Mutating an antibody Fv against a Bradyrhizobium DUF3253 protein

The starting design was an antibody Fv, with its heavy and light chains set against the loops and a helix of a DUF3253 domain-containing protein from Bradyrhizobium. All structures and binding outcomes described here were predicted by computer, and none came from an experiment.

Target sequence: MTNETPGEAPTFDSTLRWDEVELPSPIAESDLDDVLFSVMQPQWRKTAMILVKADERCRERSWPIGLAVLAARVQALAEAGRIDHQGELRYWRFSEVRLKP

Starting design: VH: QVQLVQSGAEVKKPGASVKVSCKAFGYTFTDYAIHWVRQAPGQGLEWVGWIYPGVGLTRYAQKFQGRVTMTRDTSISTAYMELSRLRSDDTAVYYCARDTGGPDDILASWGQGTMVTVSS VL: DIQMTQSPSSVSASVGDRVTIACQASQYIDKYLNWYQQRPGKAPQLLIYAASNLHSGVPSRFSGSGSGTDFTLTINSLQPEDFATYYCQQGNSDPTTFGGGTKLEIK

Predicted complex (target, then binder):
Amino acid sequence: MTNETPGEAPTFDSTLRWDEVELPSPIAESDLDDVLFSVMQPQWRKTAMILVKADERCRERSWPIGLAVLAARVQALAEAGRIDHQGELRYWRFSEVRLKP
Amino acid sequence: QVQLVQSGAEVKKPGASVKVSCKAFGYTFTDYAIHWVRQAPGQGLEWVGWIYPGVGLTRYAQKFQGRVTMTRDTSISTAYMELSRLRSDDTAVYYCARDTGGPDDILASWGQGTMVTVSS
Amino acid sequence: DIQMTQSPSSVSASVGDRVTIACQASQYIDKYLNWYQQRPGKAPQLLIYAASNLHSGVPSRFSGSGSGTDFTLTINSLQPEDFATYYCQQGNSDPTTFGGGTKLEIK
Repeated sequence: MTNETPGEAPTFDSTLRWDEVELPSPIAESDLDDVLFSVMQPQWRKTAMILVKADERCRERSWPIGLAVLAARVQALAEAGRIDHQGELRYWRFSEVRLKP
Repeated sequence: QVQLVQSGAEVKKPGASVKVSCKAFGYTFTDYAIHWVRQAPGQGLEWVGWIYPGVGLTRYAQKFQGRVTMTRDTSISTAYMELSRLRSDDTAVYYCARDTGGPDDILASWGQGTMVTVSS
Repeated sequence: DIQMTQSPSSVSASVGDRVTIACQASQYIDKYLNWYQQRPGKAPQLLIYAASNLHSGVPSRFSGSGSGTDFTLTINSLQPEDFATYYCQQGNSDPTTFGGGTKLEIK
């Protein structure tokens, strides 16, 4: 388990849009959706938390999918009404998502 | 060394407003959220809200929505919490605390607290 | 909102004792549970983050465990400076919420 040192923090922010993304074969959009839904809950969860856990799942599968691509997909899911969101999703630490009932 | 220094104790009458300041030292003020947490005498900790000074984004606990305003002045690395329409049950110590910038609301550094007393 | 229930609300113990404090979340919070120590008249101080990681400078007699909904803070071989109130706090979901606290008193 990595200990985080107080005083320095990574920036969790991106403007990447899903229509700008080109997924590496053979990874499909639905594969990412499955990962993202697997780390979401019916209660609100911070977007940054979702992204970190999804990134872990992608690394376990040796998928070259980064946080910005995952965030772009979360934005697309929210815009399509497939998940709920609150706050400005671009600001990952300051927005939340949840599964729809 | 991260340090948060708060303004001094306040005594207010019901219906008034109070504005507490929190001056930050030892880090880049705009990179981390400042949380406000209060503690009524003999009671536990209650989250009031946060401000992200980098862009001025705020989030307030539903209980305080409409009565609390959090602001900042980046030129002097200072965050503010203003609570309006004070009642006696707003009597508490008000703390500012800095998070670690991650998603998990770890409050690693705390101010010394500001006692706000609301009495007639 | 996720409610955090601490037990016991208070405990009396002697120097050298082992004390265990429980914290239960009303919903799944993974490992995103922090512990704070508050000495009388002082601000809270971070003790443990992410359930089990000791914050810098915290003595090894403190330990945390748990995930999901059930969490434990353990203090081995109590010292005089450990008599304080302890709070858990979940960082999994907005809004962050605190437990009601556990006051540890000297016998």

Residues are numbered sequentially along each chain, not by an antibody scheme. Antibody residues are marked heavy or light, and all others belong to the target.

Heavy A33, W50, Y52 and L57 gathered around target F94, with heavy L57 also reaching Y91 and heavy R59 forming a salt bridge to E96. In CDR-H3, heavy P103 lay against A48 and M49, and heavy D105 paired with K46. Light Y32 also rested on M49, while light D30 paired with R45 and K53. Heavy Y32 and light Y49 hydrogen-bonded to the backbone of the target's N-terminal segment. This design was the first baseline, the best so far against which each variant was compared.

Heavy T100S left predicted affinity about the same. This CDR-H3 threonine had only grazed A9. The serine lay against P6, but heavy Y52 lost its hydrogen bond to R93, so the changes may have offset each other. The mutation was not kept.

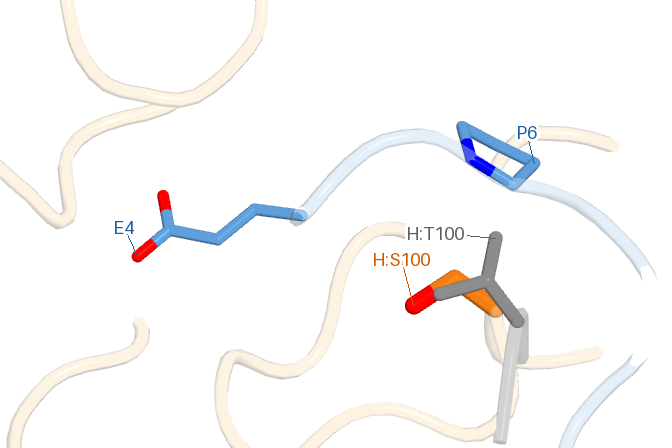
Heavy T100S near target E4 and P6, with the old side chain in gray, the new one in orange and target residues in blue. Dashes in these pictures mark polar contacts in a single prediction; a bond that most other predictions lack is treated as absent in the text.

Light N53I made no appreciable difference to predicted affinity. Neither side chain at this CDR-L2 position held a steady contact, so the added hydrophobic surface presumably had nothing to cover. Light Y49 picked up T5, while heavy Y32 let go of G7 and A9. The baseline stood.

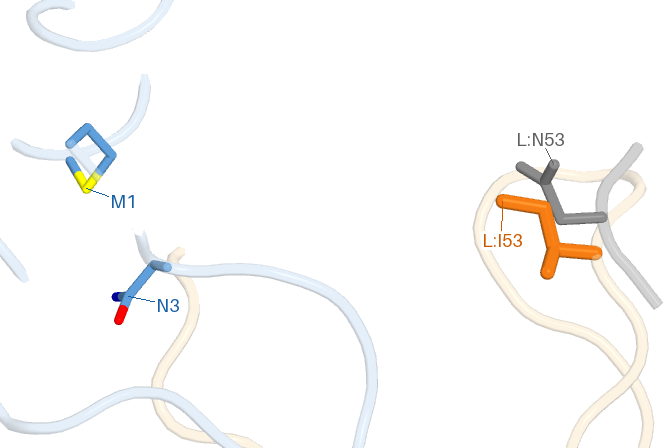
Light N53I with target M1 and N3.

Heavy V55L increased predicted affinity. In CDR-H2, valine had scarcely reached Y91, whereas leucine, longer by a carbon, settled against it. Covering an aromatic residue with a nonpolar side chain was a plausible source of the gain, though other contacts moved too. Heavy P103 packed against K46, light N92 hydrogen-bonded to Q41, and light D94 made a backbone hydrogen bond with W44, while heavy Y32 released G7 and A9. This variant became the baseline.

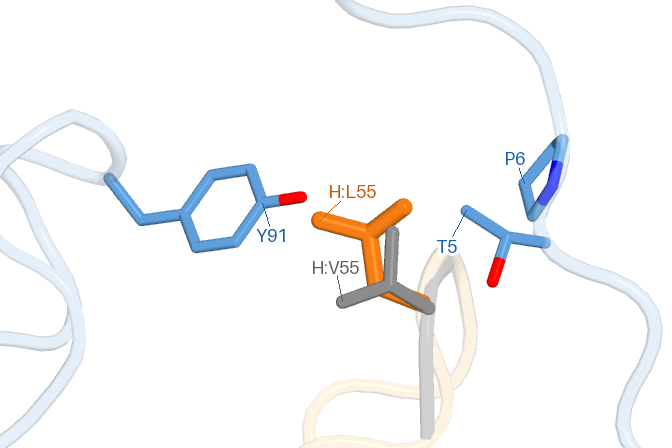
Heavy V55L with target T5, P6 and Y91, the old binder overlaid on the new pose.

With heavy Y52M, predicted affinity decreased. Methionine still lay against F94, and heavy L55 joined it there, but the backbone hydrogen bonds from heavy D31 to R93 and light D94 to W44 disappeared. A rigid ring may have supported this site better than a flexible chain. The tyrosine stayed.

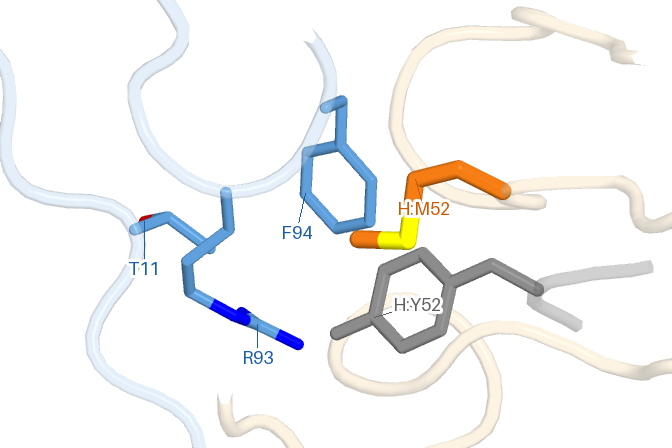
Heavy Y52M beside target T11, R93 and F94.

Heavy L55S/light D94L lowered predicted affinity. The serine lost hold of Y91, and heavy P103 no longer packed against K46. Light L94 touched K46 and E96 and removed a negative charge from beside E96, but gave up the backbone bond to W44. Either mutation could have been responsible, and neither was kept.

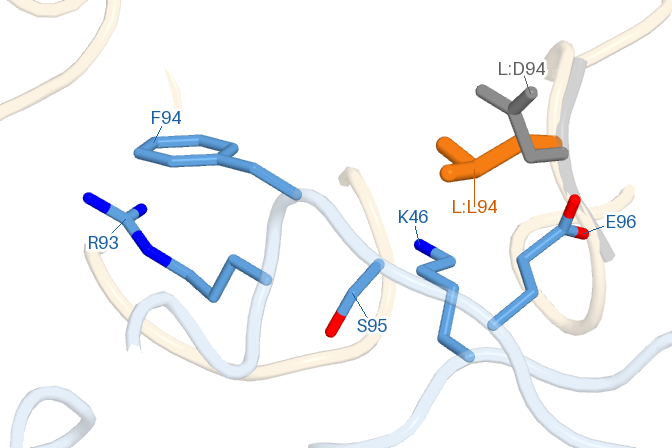
Light D94L among target K46, R93, F94, S95 and E96, the old binder overlaid on the new pose.

For light Y28F/Y32I, predicted affinity went down. Light residue 28 remained marginal near Q41, and light I32 still met M49. The bond between light D94 and W44 was lost, and new contacts with E4 and E8 evidently did not compensate. The two mutations' effects could not be separated, and both tyrosines were retained.

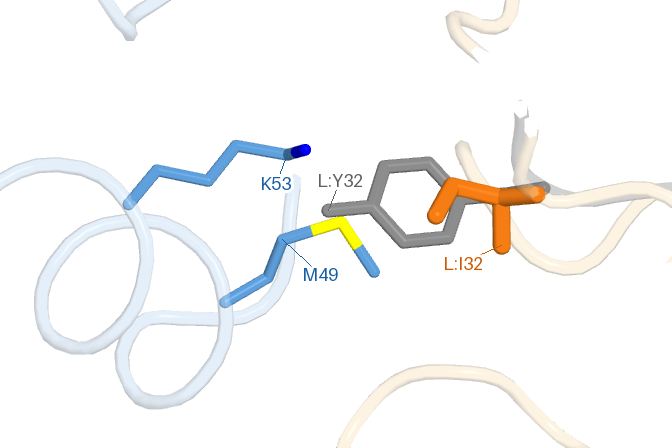
Light Y32I with target M49 and K53, the old binder overlaid on the new pose.

Heavy L57I/G101L raised predicted affinity. Heavy I57 covered Y91 and F94 as leucine had. Heavy L101 exchanged glycine's backbone hydrogen bond to R93 for glancing contacts with G7, E8, A9 and R93, and heavy R59 gained a hydrogen bond to the F94 backbone. Replacing glycine might have restrained CDR-H3, but this variant alone could not assign the credit. Both mutations were carried forward.

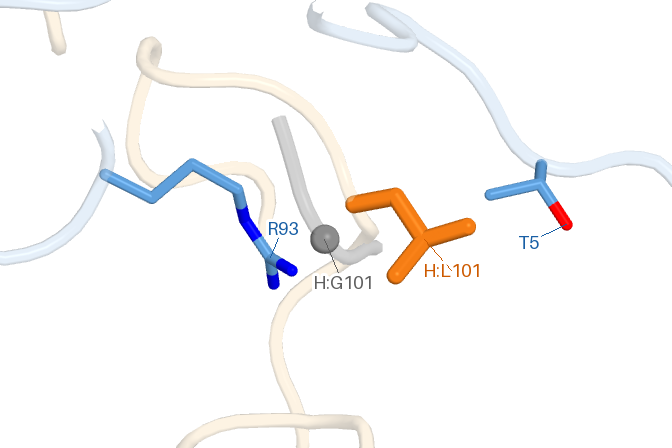
Heavy G101L with target T5 and R93, the old binder overlaid on the new pose.

After heavy D31N, predicted affinity was essentially unchanged. A backbone hydrogen bond from this CDR-H1 position to R93 faded to a faint contact, suggesting that neither the bond nor the charge mattered much. The baseline kept its aspartate.

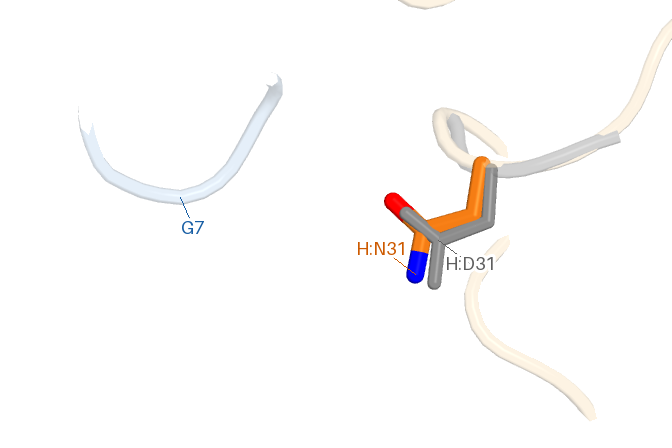
Heavy D31N near target G7, the old binder overlaid on the new pose.

Heavy G102R brought an increase in predicted affinity. Glycine had merely brushed A9, while arginine hydrogen-bonded to the P6 backbone and lay along E8. A long, positive side chain probably suited this acidic N-terminal stretch, although no salt bridge appeared. The arginine entered the baseline.

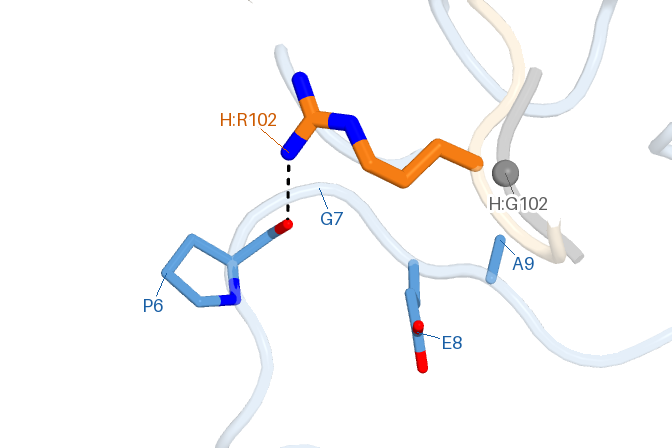
Heavy G102R alongside target P6, G7, E8 and A9.

Light Y32W decreased predicted affinity. Tryptophan rested on M49 just as tyrosine had, and nothing else changed, so the contacts did not explain the loss. The variant was set aside.

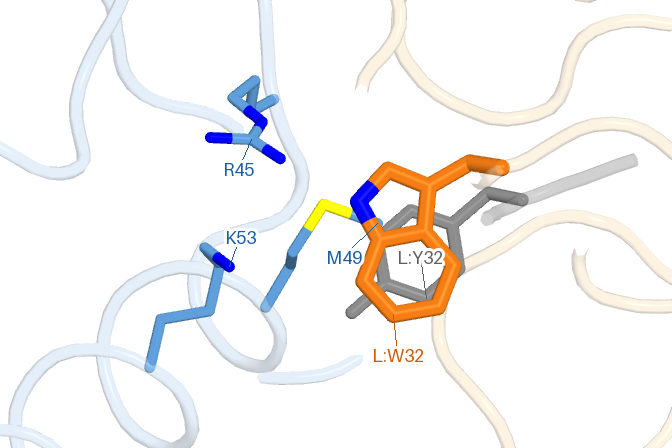
Light Y32W with target R45, M49 and K53.

With heavy L55S alone, predicted affinity fell. This time serine stayed in contact with Y91, while heavy I57 lost F94 and heavy A33 gained it. A small polar side chain probably covered Y91 less well, which may also have contributed to the earlier result with light D94L. Leucine was retained.

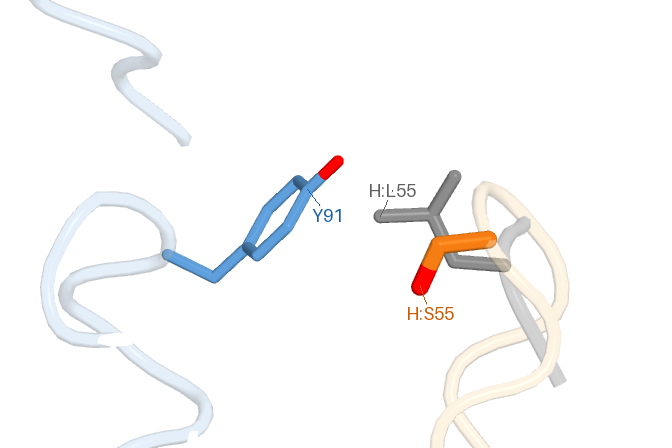
Heavy L55S beside target Y91.

Light N92D increased predicted affinity. The CDR-L3 asparagine had hydrogen-bonded to Q41 and R45, and the aspartate formed salt bridges with R45 and K53. Adding a negative charge at nearly the same size appeared to suit this basic patch. The pose shifted, bringing heavy R59 against E96 and moving light Q27 from Q43 to a hydrogen bond with Q41. The gain came even though light D30 approached the like-charged E56, heavy I57 left Y91 and heavy P103 left K46. This became the baseline.

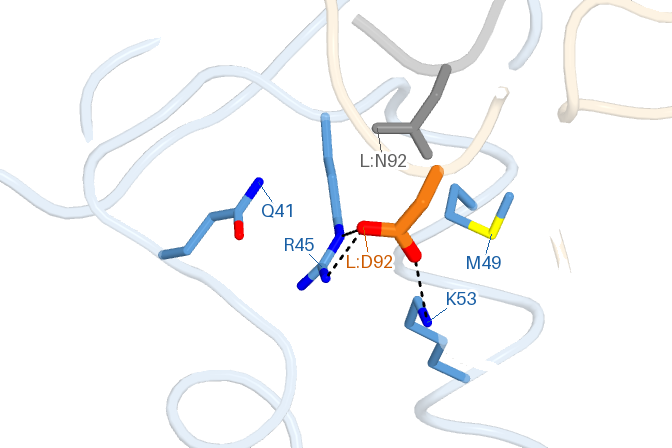
Light N92D among target Q41, R45, M49 and K53.

The reversion heavy L55V left predicted affinity roughly level. Leucine had by now been touching both P10 and Y91, and valine kept only Y91. Heavy I57 regained Y91, while heavy R59 lost its bond to the F94 backbone. Leucine's earlier advantage thus seemed to depend on context, since valine could now reach Y91 too. The baseline was unchanged.

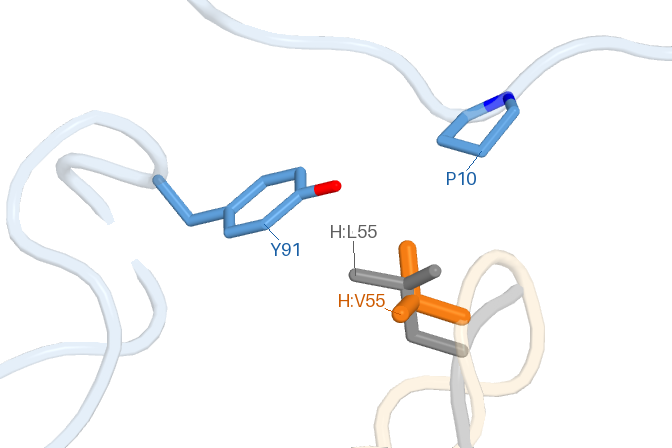
Heavy L55V with target P10 and Y91.

Light Y32N reduced predicted affinity. The short amide only skimmed M49 and K53. As the pose shifted, light D92 lost its salt bridge to K53 and light S93 its hydrogen bond to Q41, although light D30 paired with R45. The tyrosine, which was kept, may have helped position its neighbours as well as covering M49.

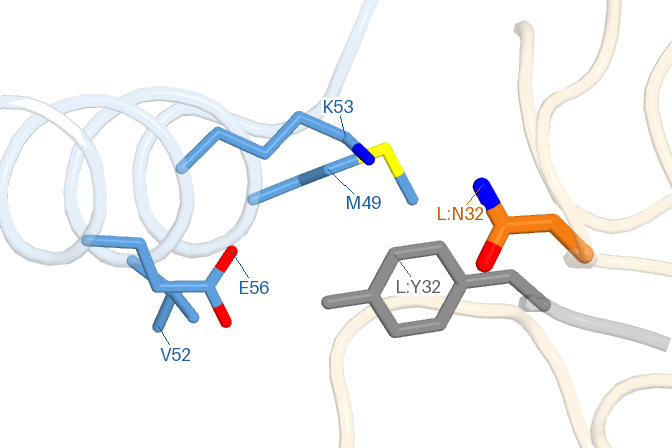
Light Y32N near target M49, V52, K53 and E56.

With light Y32K, predicted affinity decreased sharply. Lysine still lay against M49, but the pose moved, costing heavy R59 its packing against E96 and light Q27 its bond to Q41. A positive charge near R45 and K53 plausibly added to the cost of losing the ring. The mutation was discarded.

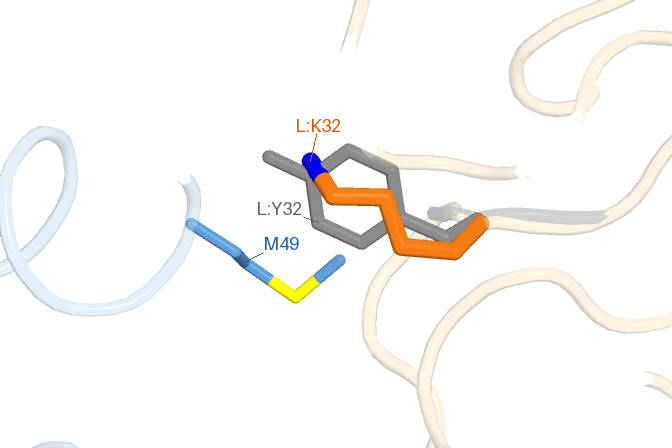
Light Y32K beside target M49, the old binder overlaid on the new pose.

The reversion heavy L101G lowered predicted affinity. Leucine had only grazed R93, and glycine was similarly tenuous near F12 and R93. In the shifted pose, heavy Y32 returned to E8 and A9 and light S93 lost Q41. This isolated a contribution from the leucine, perhaps through loop conformation given how little it touched, and it stayed in the baseline.

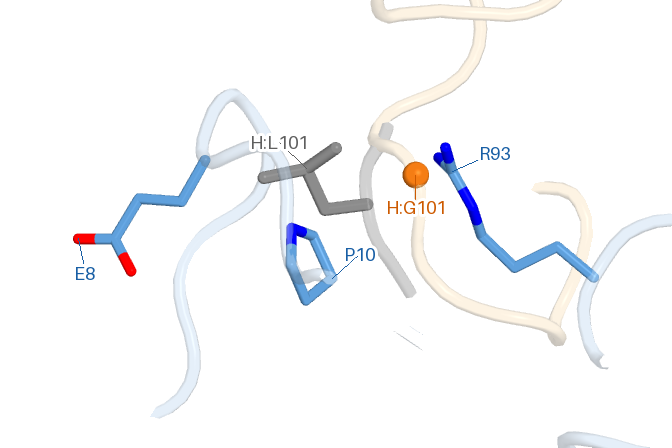
Heavy L101G with target E8, P10 and R93, the old binder overlaid on the new pose.

Heavy R59Q/light S93W produced a decrease in predicted affinity. Glutamine hydrogen-bonded to E96 but lacked arginine's salt bridge, packing and bond to the F94 backbone. Tryptophan traded serine's hydrogen bond to Q41 for packing against Q41, Q43 and R45. The pose shifted, with heavy D99 pairing with R93 and light Q27 losing Q41. The lost polar contacts may have outweighed the new ones, but neither mutation was tested alone, and neither was kept.

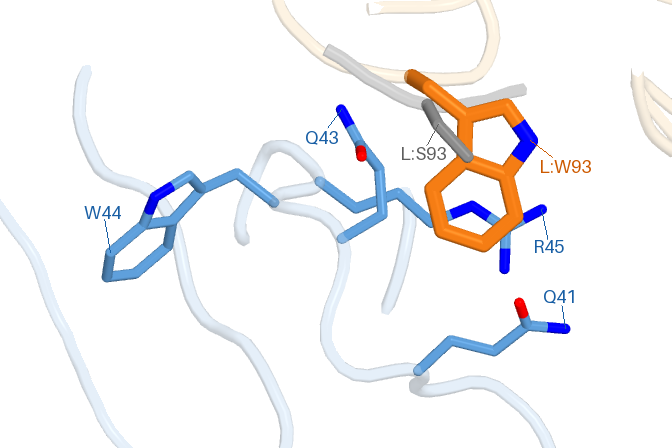
Light S93W beside target Q41, Q43, W44 and R45.

For light Y32E/D94L, predicted affinity dropped steeply. Light E32 touched M49 and paired with K53, but the pose shifted and light D92 lost its own bridge to K53, so one ion pair merely replaced another. Light L94 kept the W44 backbone bond and lay against E96, but lost aspartate's packing against W44 and its hydrogen bond and salt bridge with K46. Both mutations could have contributed, and the baseline stood.

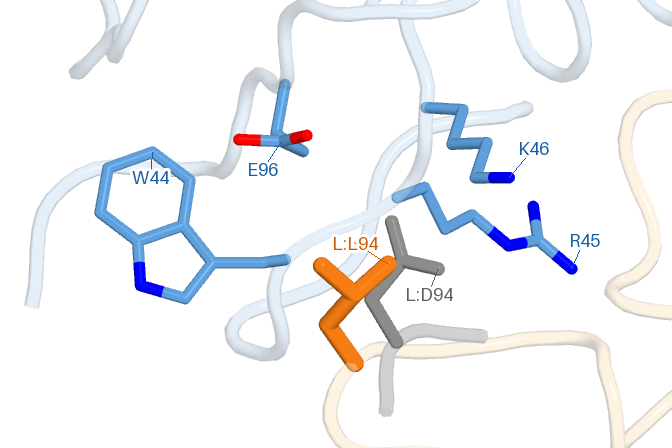
Light D94L among target W44, R45, K46 and E96.

The best design overall carried heavy V55L/L57I/G101L/G102R and light N92D. Its predicted affinity was far above that of the start, and its interface was modelled with confidence.

Final design: VH: QVQLVQSGAEVKKPGASVKVSCKAFGYTFTDYAIHWVRQAPGQGLEWVGWIYPGLGITRYAQKFQGRVTMTRDTSISTAYMELSRLRSDDTAVYYCARDTLRPDDILASWGQGTMVTVSS VL: DIQMTQSPSSVSASVGDRVTIACQASQYIDKYLNWYQQRPGKAPQLLIYAASNLHSGVPSRFSGSGSGTDFTLTINSLQPEDFATYYCQQGDSDPTTFGGGTKLEIK

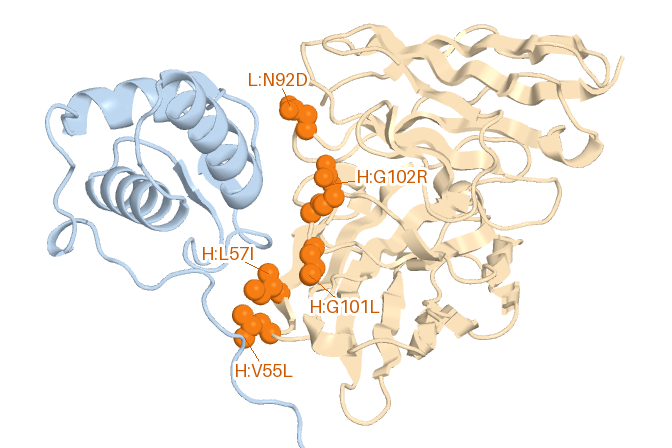
The final complex, with the target in pale blue, the binder in pale orange and side chains that differ from the start as orange spheres.

Taken together, the predictions favored nonpolar cover for target F94 and Y91, with aromatic heavy W50 and Y52 against the former and an aliphatic residue at heavy 55, leucine or in the final setting valine, against the latter. Heavy P103 and light Y32 covered M49. Around these patches they favored complementary charges: light D92 for R45 and K53, light D30 for K53, heavy D105 and light D94 for K46, and heavy R59 for E96. Of these charges, only that of light D92 was tested alone, and heavy W50 and P103 were never varied. Leucine at heavy 101 and arginine at heavy 102 were preferred to glycine, though neither was among the final design's firm contacts.

The predictions argued most consistently against replacing light Y32. Every variant that did so lost predicted affinity, even with the M49 contact preserved, and those with a charge there lost most. They also disfavored serine at heavy 55, methionine at heavy 52, and the paired mutations that removed the charge of heavy R59 or light D94.